# Substitutions in a two-helix minibinder against a YbaB/EbfC family protein

The surface considered here asks two things of a binder at once. Much of it is helical and greasy, with aromatic and aliphatic side chains that need to be covered. Acidic groups and exposed loop backbone lie around that patch and call for polar partners. A binder must fill the first without burying unmatched charge, and answer the second without losing its fit.

The target is a YbaB/EbfC family nucleoid-associated protein from unclassified Nonomuraea, possibly one domain of it. The binder is a minibinder of 65 residues. Every structure and every binding outcome below is inferred by computation; none was measured.

Target sequence: MTHAGAFNQGRDGDLDGLVRDFQGWVDAFAGALSELADRRLTGVDDTGRVAATISGTGRLLQVTIDPRAIRDLDHAALGQAVFQAILAARERMGEGLDETIAALSGGRSTAEPDVLQPYFDAVLRQE

Starting binder sequence: NPPISLSETFRAFLRFTKSVLRPKAERLEEVLESGPDLTPEEEERILSALAAARAFMREIEEAIA

The predicted pose of the binder on its target:
């Protein structure tokens, strides 16, 4: 049986370090999510006249349509342009999330890129 | 593999978060259950950290829903 005082002093680095490491990861993930939620990601259609802005978490914030697009495009083409703009913004959302995950793993302390691949594969199988 | 939807992308991030946090939380739970004697302050620190992590995960799940 370890002495209680010696445990607290000799293990204060271990236990305190474990708790601090855990809290640090919770804070890092919470910060990453907050940064993503504050981020604006803009996609445009092929003409550059229709833009869609989403948050980093995927919420649609704004659609901007140049009046020349309204003048020059019929209803079907305008609908396609809006859809293209939203898809482009969503592709950037996926890239932003990947970058965030890479940044969280950047110290190689808990997850290297190749160590992370099984987690991504498991999640993609929709557990 | 099919393309990841925006909602599924957020689920992937949430599941990744859980996969990193779960073994760390289990280590802390083991300290509570089978580890050395803890002061009440040490025990409360661990319980508070676990509670904060659970609240964070619930918040993410609600944001996705």
């Amino acid at each position: 049986m370890t002495h209680a005082g010696a445990f607290n002093q000799g293990r204060d680095g271990d236990l305190d370090g474990l708790v601090r490491d855990f809290q640090g990861w919770v804070d890092a993930f919470a910060g990453a999510l907050s940064e993503l939620a504050d981020r604006r990601l803009t996609g445009v259609d092929d003409t550059g006249r229709v833009a869609a802005t989403i948050s980093g978490t995927g919420r649609l914030l704004q659609v901007t349509i140049d009046p020349r697009a309204i003048r020059d495009l019929d209803h079907a083409a305008l609908g396609q342009a809006v859809f293209q703009a939203i898809l482009a913004a969503r592709e950037r959302m996926g890239e932003g999330l990947d970058e965030t995950i890479a940044a969280l793993s950047g110290g190689r302390s808990t997850a290297e890129p190749d160590v992370l691949q099984p987690y991504f594969d498991a999640v993609l199988r929709q557990e | 593999n099919p393309p990841i939807s925006l909602s599924e992308t957020f689920r992937a991030f949430l599941r990744f978060t859980k996969s990193v946090l779960r073994p760390k939380a289990e280590r802390l739970e083991e300290v509570l259950e089978s580890g050395p004697d803890l002061t009440p302050e040490e025990e409360e620190r661990i319980l508070s950290a676990l509670a904060a992590a659970r609240a964070f995960m619930r918040e993410i799940e609600e944001a996705i829903a």

In the starting model, helix 1 of the binder supplies most of the contacts. Its Phe10, Phe13, Phe16, Val20, Leu21 and Leu28 run along the target's nonpolar surface, while Lys24 pairs with the target's Asp21. Helix 2 adds Ile46, Ala49, Leu50, Ala53, Phe56 and Ile60. This design is the first incumbent.

## F10M, E42Q, A49V

In helix 1, Phe10 touches the target's Leu33, Thr57 and Met93. In helix 2, Glu42 lies against Leu15 but close to the like-charged Asp12, and Ala49 meets Phe22. Under F10M, E42Q and A49V together, the predicted affinity of this binder moves downward, and the incumbent stays. Met10 now reaches Thr57 and Leu97, Gln42 has only a faint contact with Leu15, and Val49 adds Gln23 to Phe22. The binder's Phe16 also loses Ile101 and its Leu50 loses Phe22, so the weaker nonpolar cover may contribute; no single substitution can be blamed.

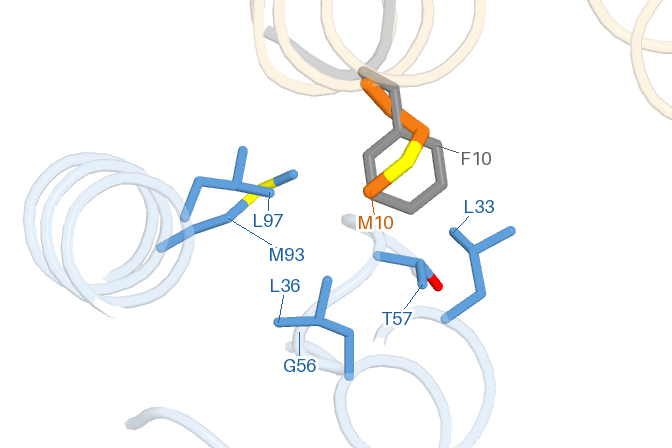
F10M beside the target's Leu33, Thr57, Met93 and Leu97, with the old side chain gray, the new one orange and the target's residues blue. The close-ups each come from a single predicted structure, whose polar contacts are dashed; the description keeps to bonds found in a majority of the models.

## V20Y, E42N

Val20, in helix 1, sits against the target's Trp25 and Phe29; Glu42 is again the residue near Asp12 and Leu15. If V20Y and E42N are introduced, the predicted verdict for binding is impairment, and neither is kept. Tyr20 holds the same two aromatic neighbors and Asn42 still touches Leu15. Losses appear elsewhere: the binder's Phe16 leaves Ile101, Arg27 leaves Leu18 and Ile60 leaves Leu33. The bulkier tyrosine may push the helix off its seat, though the pair does not isolate it.

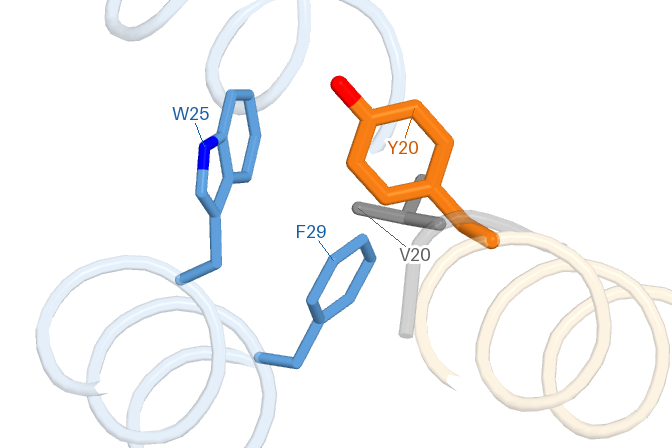
V20Y beside the target's Trp25 and Phe29.

## F16Y, L28T

Both positions are in helix 1. Phe16 fills space beside the target's Phe29 and Ile101, and Leu28 covers Leu18 and Phe22. Carrying F16Y and L28T, the binder is, in relation to the incumbent, impaired in predicted binding, so the incumbent is unchanged. The model does not settle on a reliable placement, so new contacts cannot be read. Both substitutions put a hydroxyl group where the old side chain was purely nonpolar, which may cost more than it returns here.

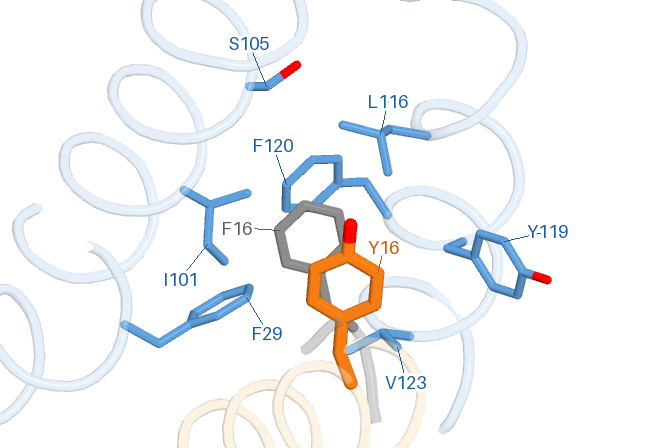
F16Y in the region of the target's Phe29, Ile101 and Phe120.

## F10L, L28R, V31I

Three helix 1 residues change: Phe10, against the target's Leu33, Thr57 and Met93; Leu28, against Leu18 and Phe22; and Val31, which only grazes Leu15. Curator note: with F10L, L28R and V31I in place, the binder plausibly binds the target far worse, by prediction, and the incumbent stands. Again there is no dependable pose from which to read contacts. A positive charge at position 28, facing two nonpolar residues, is a likely contributor, but the three substitutions are not separated.

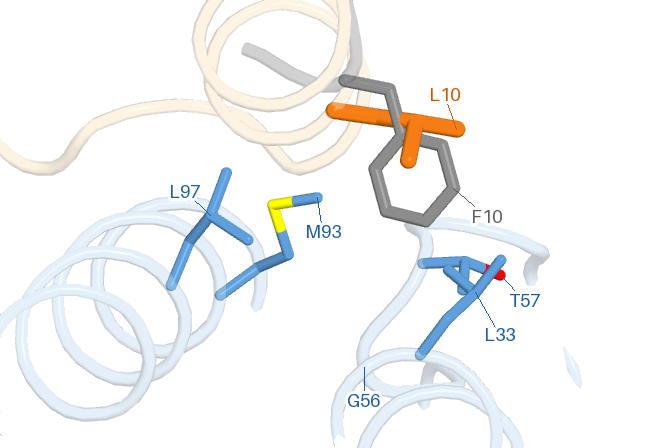
F10L, laid onto the earlier design's pose, beside the target's Leu33, Thr57, Met93 and Leu97.

## V20A, R45H, I60M

Val20 touches the target's Trp25 and Phe29. In helix 2, Arg45 forms a salt bridge with Asp16, and Ile60 rests on Leu33. The variant with V20A, R45H and I60M is predicted to lose affinity for the target, and none of the three is kept. Ala20 retains Phe29 but not Trp25, His45 meets Val19 instead of pairing with Asp16, and Met60 has only a slight contact with Leu33. Smaller nonpolar cover and a lost ion pair both fit the result, in shares that cannot be assigned.

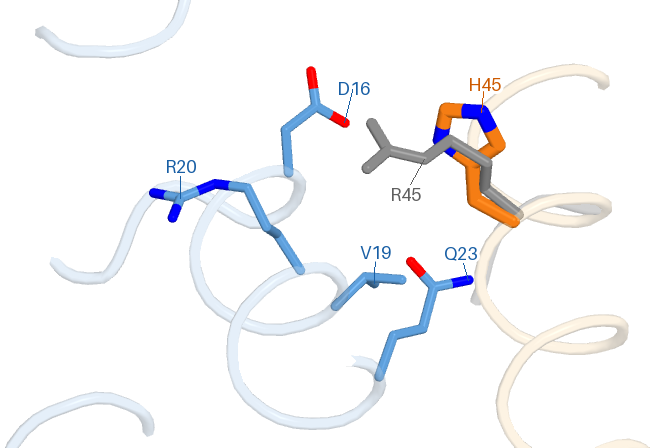
R45H beside the target's Asp16, Val19 and Gln23.

## F56K

Phe56, in helix 2, lies across the target's Val26, Phe29 and Ala30. Under F56K, the predicted affinity of this binder does not move appreciably, and the incumbent is retained. Lys56 keeps only Val26, although the binder's Ala53 gains a contact with that same residue. Thr9, in helix 1, lets go of Met93. The hydrocarbon part of lysine may still offer some nonpolar cover, which would suggest that an aromatic ring is not essential at this position.

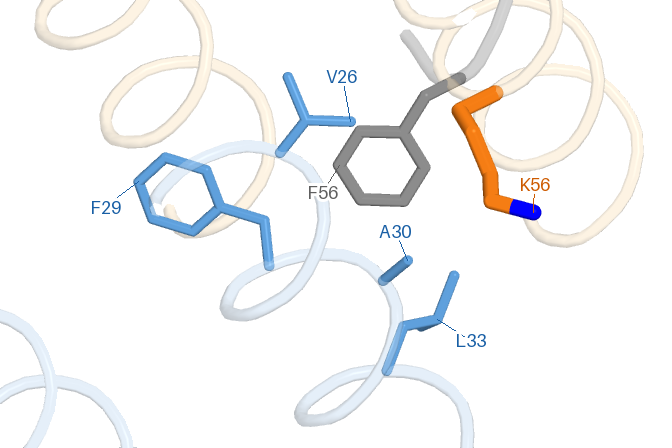
F56K beside the target's Val26, Phe29 and Ala30.

## L6E, R27Y, L50I

Leu6, near the start of helix 1, touches the target's Gly58 and Arg90. Arg27, farther along, covers Leu18, and Leu50 in helix 2 covers Phe22. If L6E, R27Y and L50I are introduced, the predicted verdict for binding is impairment, and the incumbent stays. Glu6 comes near Arg59 and Arg90 yet makes only weak contacts and no modelled salt bridge. Tyr27 keeps Leu18, while Ile50 nearly loses Phe22, as does the binder's Leu21 entirely. Reduced cover of Phe22 is a plausible factor among three changes.

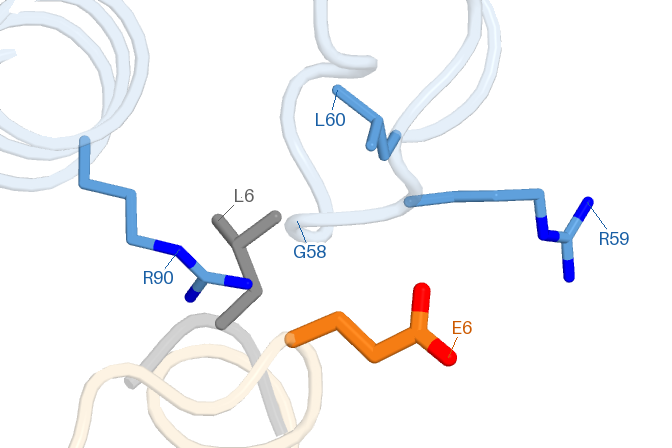
L6E, with the old binder laid onto the new pose, beside the target's Gly58, Arg59 and Arg90.

## F13V

Phe13, in helix 1, is enclosed by the target's Phe29, Leu97 and Leu104. Carrying F13V, the binder is, in relation to the incumbent, impaired in predicted binding, and Phe13 remains. Val13 makes only marginal contact with Leu33 and Leu97. With a single substitution, the result belongs to this position: valine is probably too small to fill the space that phenylalanine occupies.

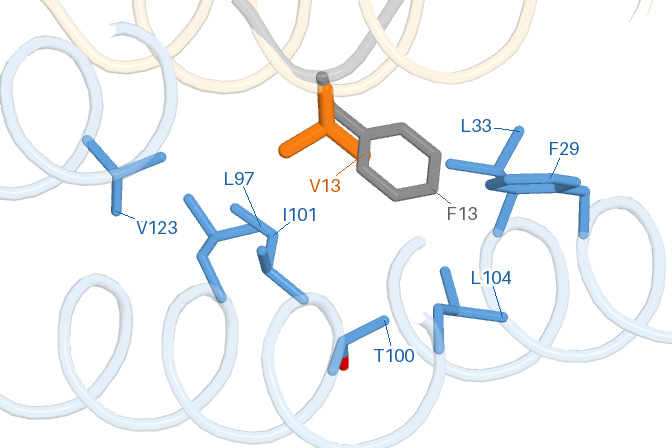
F13V beside the target's Phe29, Leu33, Leu97 and Leu104.

## P3R, L6P, K24R

Pro3, in the leading loop, has no steady target contact. Leu6 touches the target's Gly58 and Arg90, and Lys24 pairs with Asp21 while lying against Phe22 and Trp25. Curator note: with P3R, L6P and K24R in place, the binder plausibly binds the target better, by prediction. All three are carried forward in a new incumbent. Arg3 reaches Phe83, and Pro6 keeps both of Leu6's neighbors. Arg24 preserves the salt bridge, adds Pro113, and its side chain hydrogen-bonds to the backbone of Ser109 and Ala111. Arginine's greater capacity for hydrogen bonding may help, but the gain belongs to the trio.

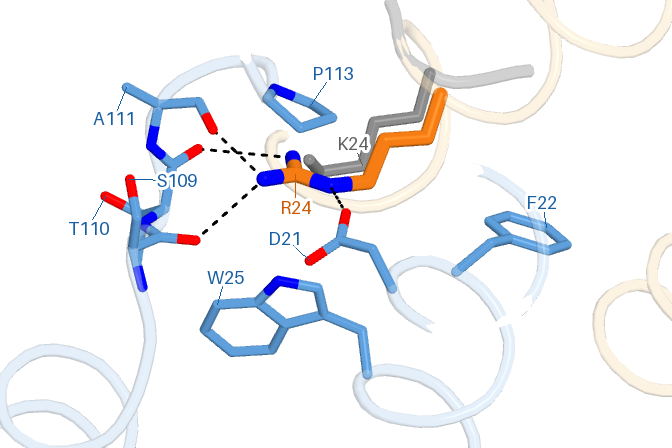
K24R beside the target's Asp21, Trp25, Ser109, Ala111 and Pro113.

## G35K, E42N

Gly35, in the loop between the helices, has no steady target contact; Glu42 still sits near Asp12 and against Leu15. The variant with G35K and E42N is predicted to keep the affinity of the incumbent, more or less, and neither substitution is adopted. Lys35 also finds no steady partner, and Asn42 retains Leu15. Removing the like-charge approach to Asp12 brings no visible predicted benefit, perhaps because Asn42 gains no new partner.

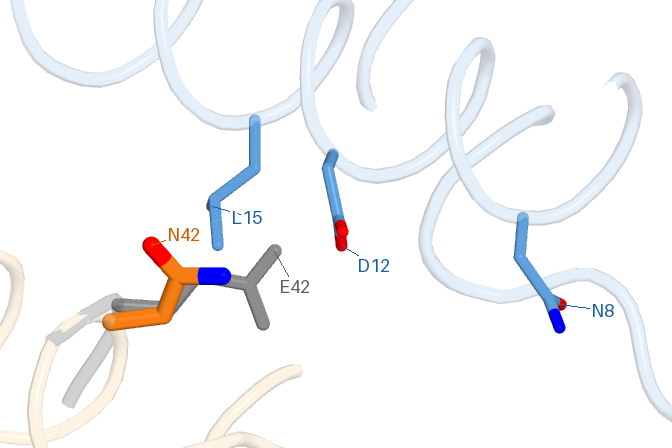
E42N beside the target's Asn8, Asp12 and Leu15.

## L21F, I46L

Leu21, in helix 1, is surrounded by the target's Phe22, Trp25, Val26 and Phe29. Ile46, in helix 2, touches Leu15. Under L21F and I46L, the predicted affinity of this binder moves sharply downward, and the incumbent stays. No trustworthy pose emerges, so the contacts do not explain the drop. Both changes preserve nonpolar character; the larger phenylalanine may not fit the space around position 21, but the pair leaves this open.

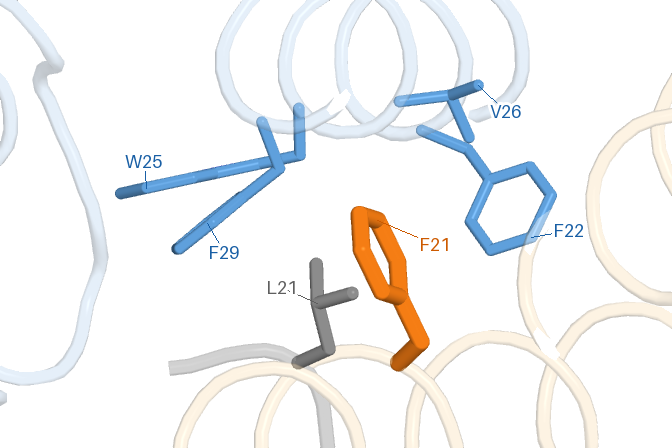
L21F beside the target's Phe22, Trp25, Val26 and Phe29.

## F13W, E42Q

In the incumbent, Phe13 touches the target's Phe29, Ala32 and Leu97, and Glu42 remains near Asp12 and Leu15. If F13W and E42Q are introduced, the predicted verdict for binding is impairment, and neither is kept. Trp13 shifts toward Thr100, Ile101 and Leu104, keeping Ala32 but losing Phe29 and Leu97. Gln42 hydrogen-bonds to Asp12, and the binder's Arg3 pairs with Glu91. These polar gains do not rescue the variant; tryptophan's extra bulk may disturb the fit.

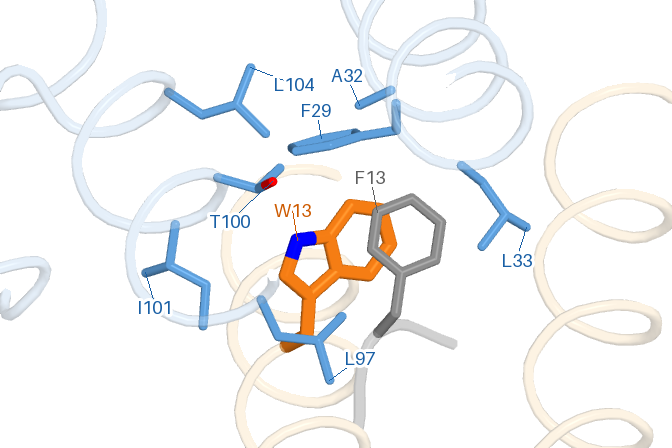
F13W beside the target's Phe29, Ala32, Leu97, Ile101 and Leu104.

## A49R

Ala49, in helix 2, touches the target's Phe22 and Gln23. Carrying A49R, the binder is, in relation to the incumbent, impaired in predicted binding, and Ala49 stays. Arg49 keeps both neighbors and adds Val19, so lost contact does not explain the result. A likelier cost is a charged group placed beside nonpolar residues with no acidic partner modelled.

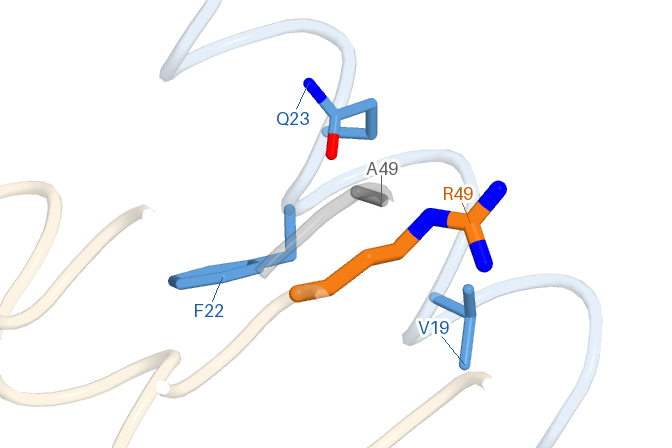
A49R beside the target's Val19, Phe22 and Gln23.

## T17G, R24N, V31I

All three are in helix 1. Thr17 touches the target's Phe29; Arg24 holds Asp21, Phe22, Trp25, Pro113 and the backbone of Ser109 and Ala111; Val31 lies against Phe7. Curator note: with T17G, R24N and V31I in place, the binder plausibly binds the target about the same, by prediction, and the incumbent is retained. Asn24 keeps only Phe22, Gly17 has slight contact with Trp25 and Phe29, and Ile31 moves to Leu15. Phe13 gains Thr100, Ile101 and Leu104, which may offset the losses.

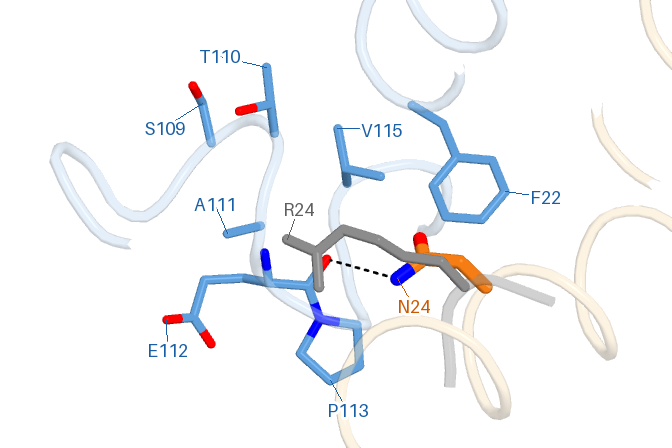
R24N beside the target's Phe22, Ser109, Ala111 and Pro113.

## F10M, A49V

Phe10 touches the target's Leu33 and Thr57, and Ala49 touches Phe22 and Gln23. The variant with F10M and A49V is predicted to gain affinity for the target, and both substitutions pass into a new incumbent. Met10 holds the same two residues as Phe10, while Val49 adds Val19. The extra nonpolar cover from valine is a reasonable explanation, though the pair is not separated. These substitutions appear earlier alongside E42Q, on the starting design, with the opposite outcome; since the background also differs, E42Q cannot be singled out.

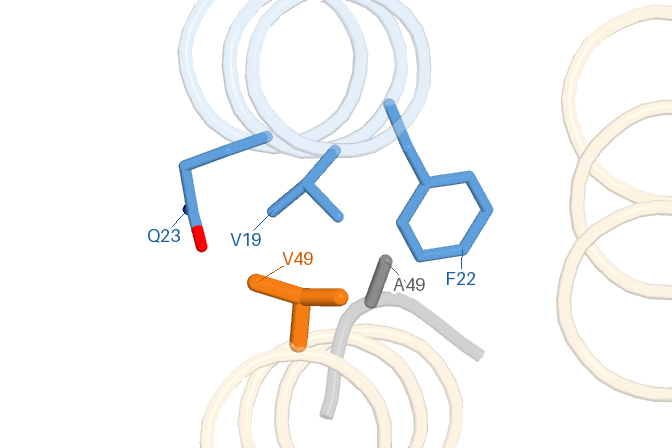
A49V beside the target's Val19, Phe22 and Gln23.

## S7P, F13W, F16S

Ser7, early in helix 1, has no steady target contact. Phe13 touches the target's Phe29, Ala32, Leu33 and Leu97, and Phe16 touches Phe29, Ile101 and Leu104. Under S7P, F13W and F16S, the predicted affinity of this binder moves sharply downward, and the incumbent stays. Pro7 gains Met93, but Trp13 keeps only Phe29 and Leu97, and Ser16 has no steady contact at all. A small polar residue in place of Phe16 probably leaves a nonpolar gap, although all three changes arrive together.

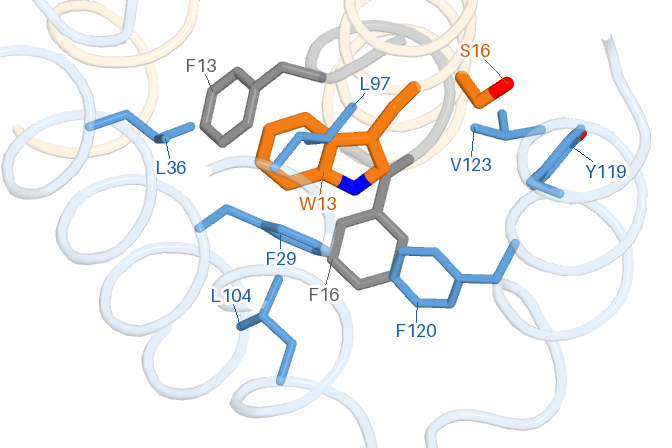
F13W and F16S beside the target's Phe29, Leu97, Leu104 and Phe120.

## F56L

Phe56, in helix 2, now touches the target's Phe29, Ala30 and Leu33. If F56L is introduced, the predicted verdict for binding is improvement, and Leu56 is carried forward. It meets Val26, Phe29 and Ala30, giving up Leu33. The binder's Met10 exchanges Leu33 for Met93, and Arg24 loses its hydrogen bond to the backbone of Ser109. The gain can be credited to this one substitution; a compact aliphatic side chain may simply suit the surface better than a ring.

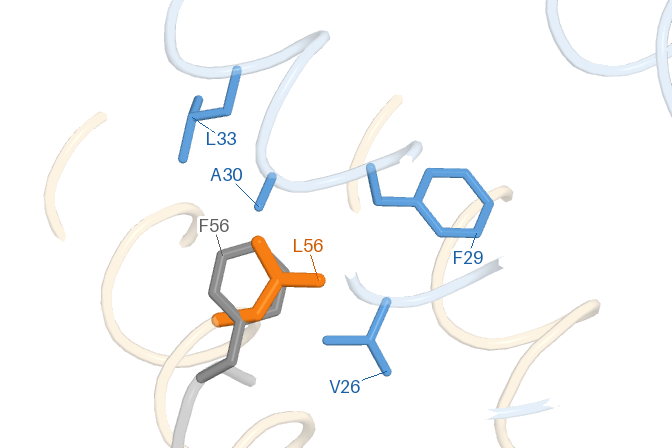
F56L beside the target's Val26, Phe29, Ala30 and Leu33.

## The resulting design

The last incumbent is the best design overall, and it is predicted to bind far better than the starting one. It carries P3R, L6P, F10M, K24R, A49V and F56L.

Final binder sequence: NPRISPSETMRAFLRFTKSVLRPRAERLEEVLESGPDLTPEEEERILSVLAAARALMREIEEAIA

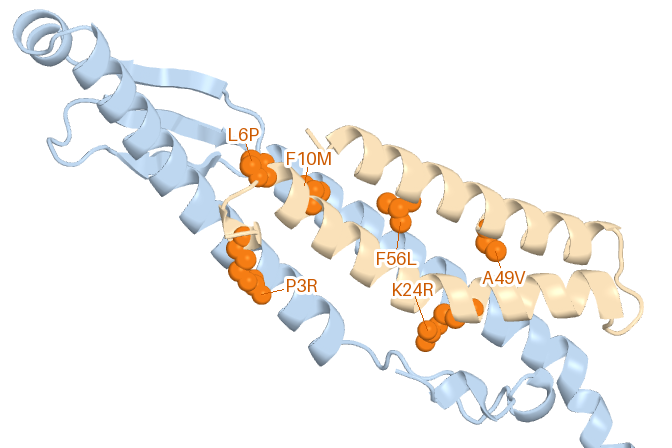
The whole final complex, with the target pale blue, the binder pale orange and the side chains that differ from the start shown as orange spheres.

## What this target wants from a binder

The predictions favor a helix 1 that presents a continuous nonpolar face. Phenylalanine at position 13 is the best supported feature: valine alone weakens predicted binding, and both variants containing tryptophan do too, though never in isolation. Phe16, Leu21 and Leu28 are best left nonpolar and unchanged, since every variant altering them fares worse; each was changed only in company, so this is advice rather than proof. Val20 merits the same caution, as both a larger and a smaller replacement occur in weaker variants.

Helix 2 wants modest aliphatic cover. At position 56, leucine is favored over phenylalanine, while lysine is merely tolerated. At position 49, arginine alone is unfavorable, whereas valine belongs to a favorable pair with Met10.

Polar contacts at the rim are less certain. Arg24 can satisfy Asp21 and nearby loop backbone, and it arrives in a favorable trio, yet a variant replacing it with asparagine holds level. In the final model Arg3 pairs with the target's Asp98, but its own contribution is untested. At position 42, easing the like-charge approach to Asp12 brings no demonstrated gain. The predictions therefore favor securing the nonpolar fit first, avoiding unpaired charge against it, and treating polar additions as possible refinements.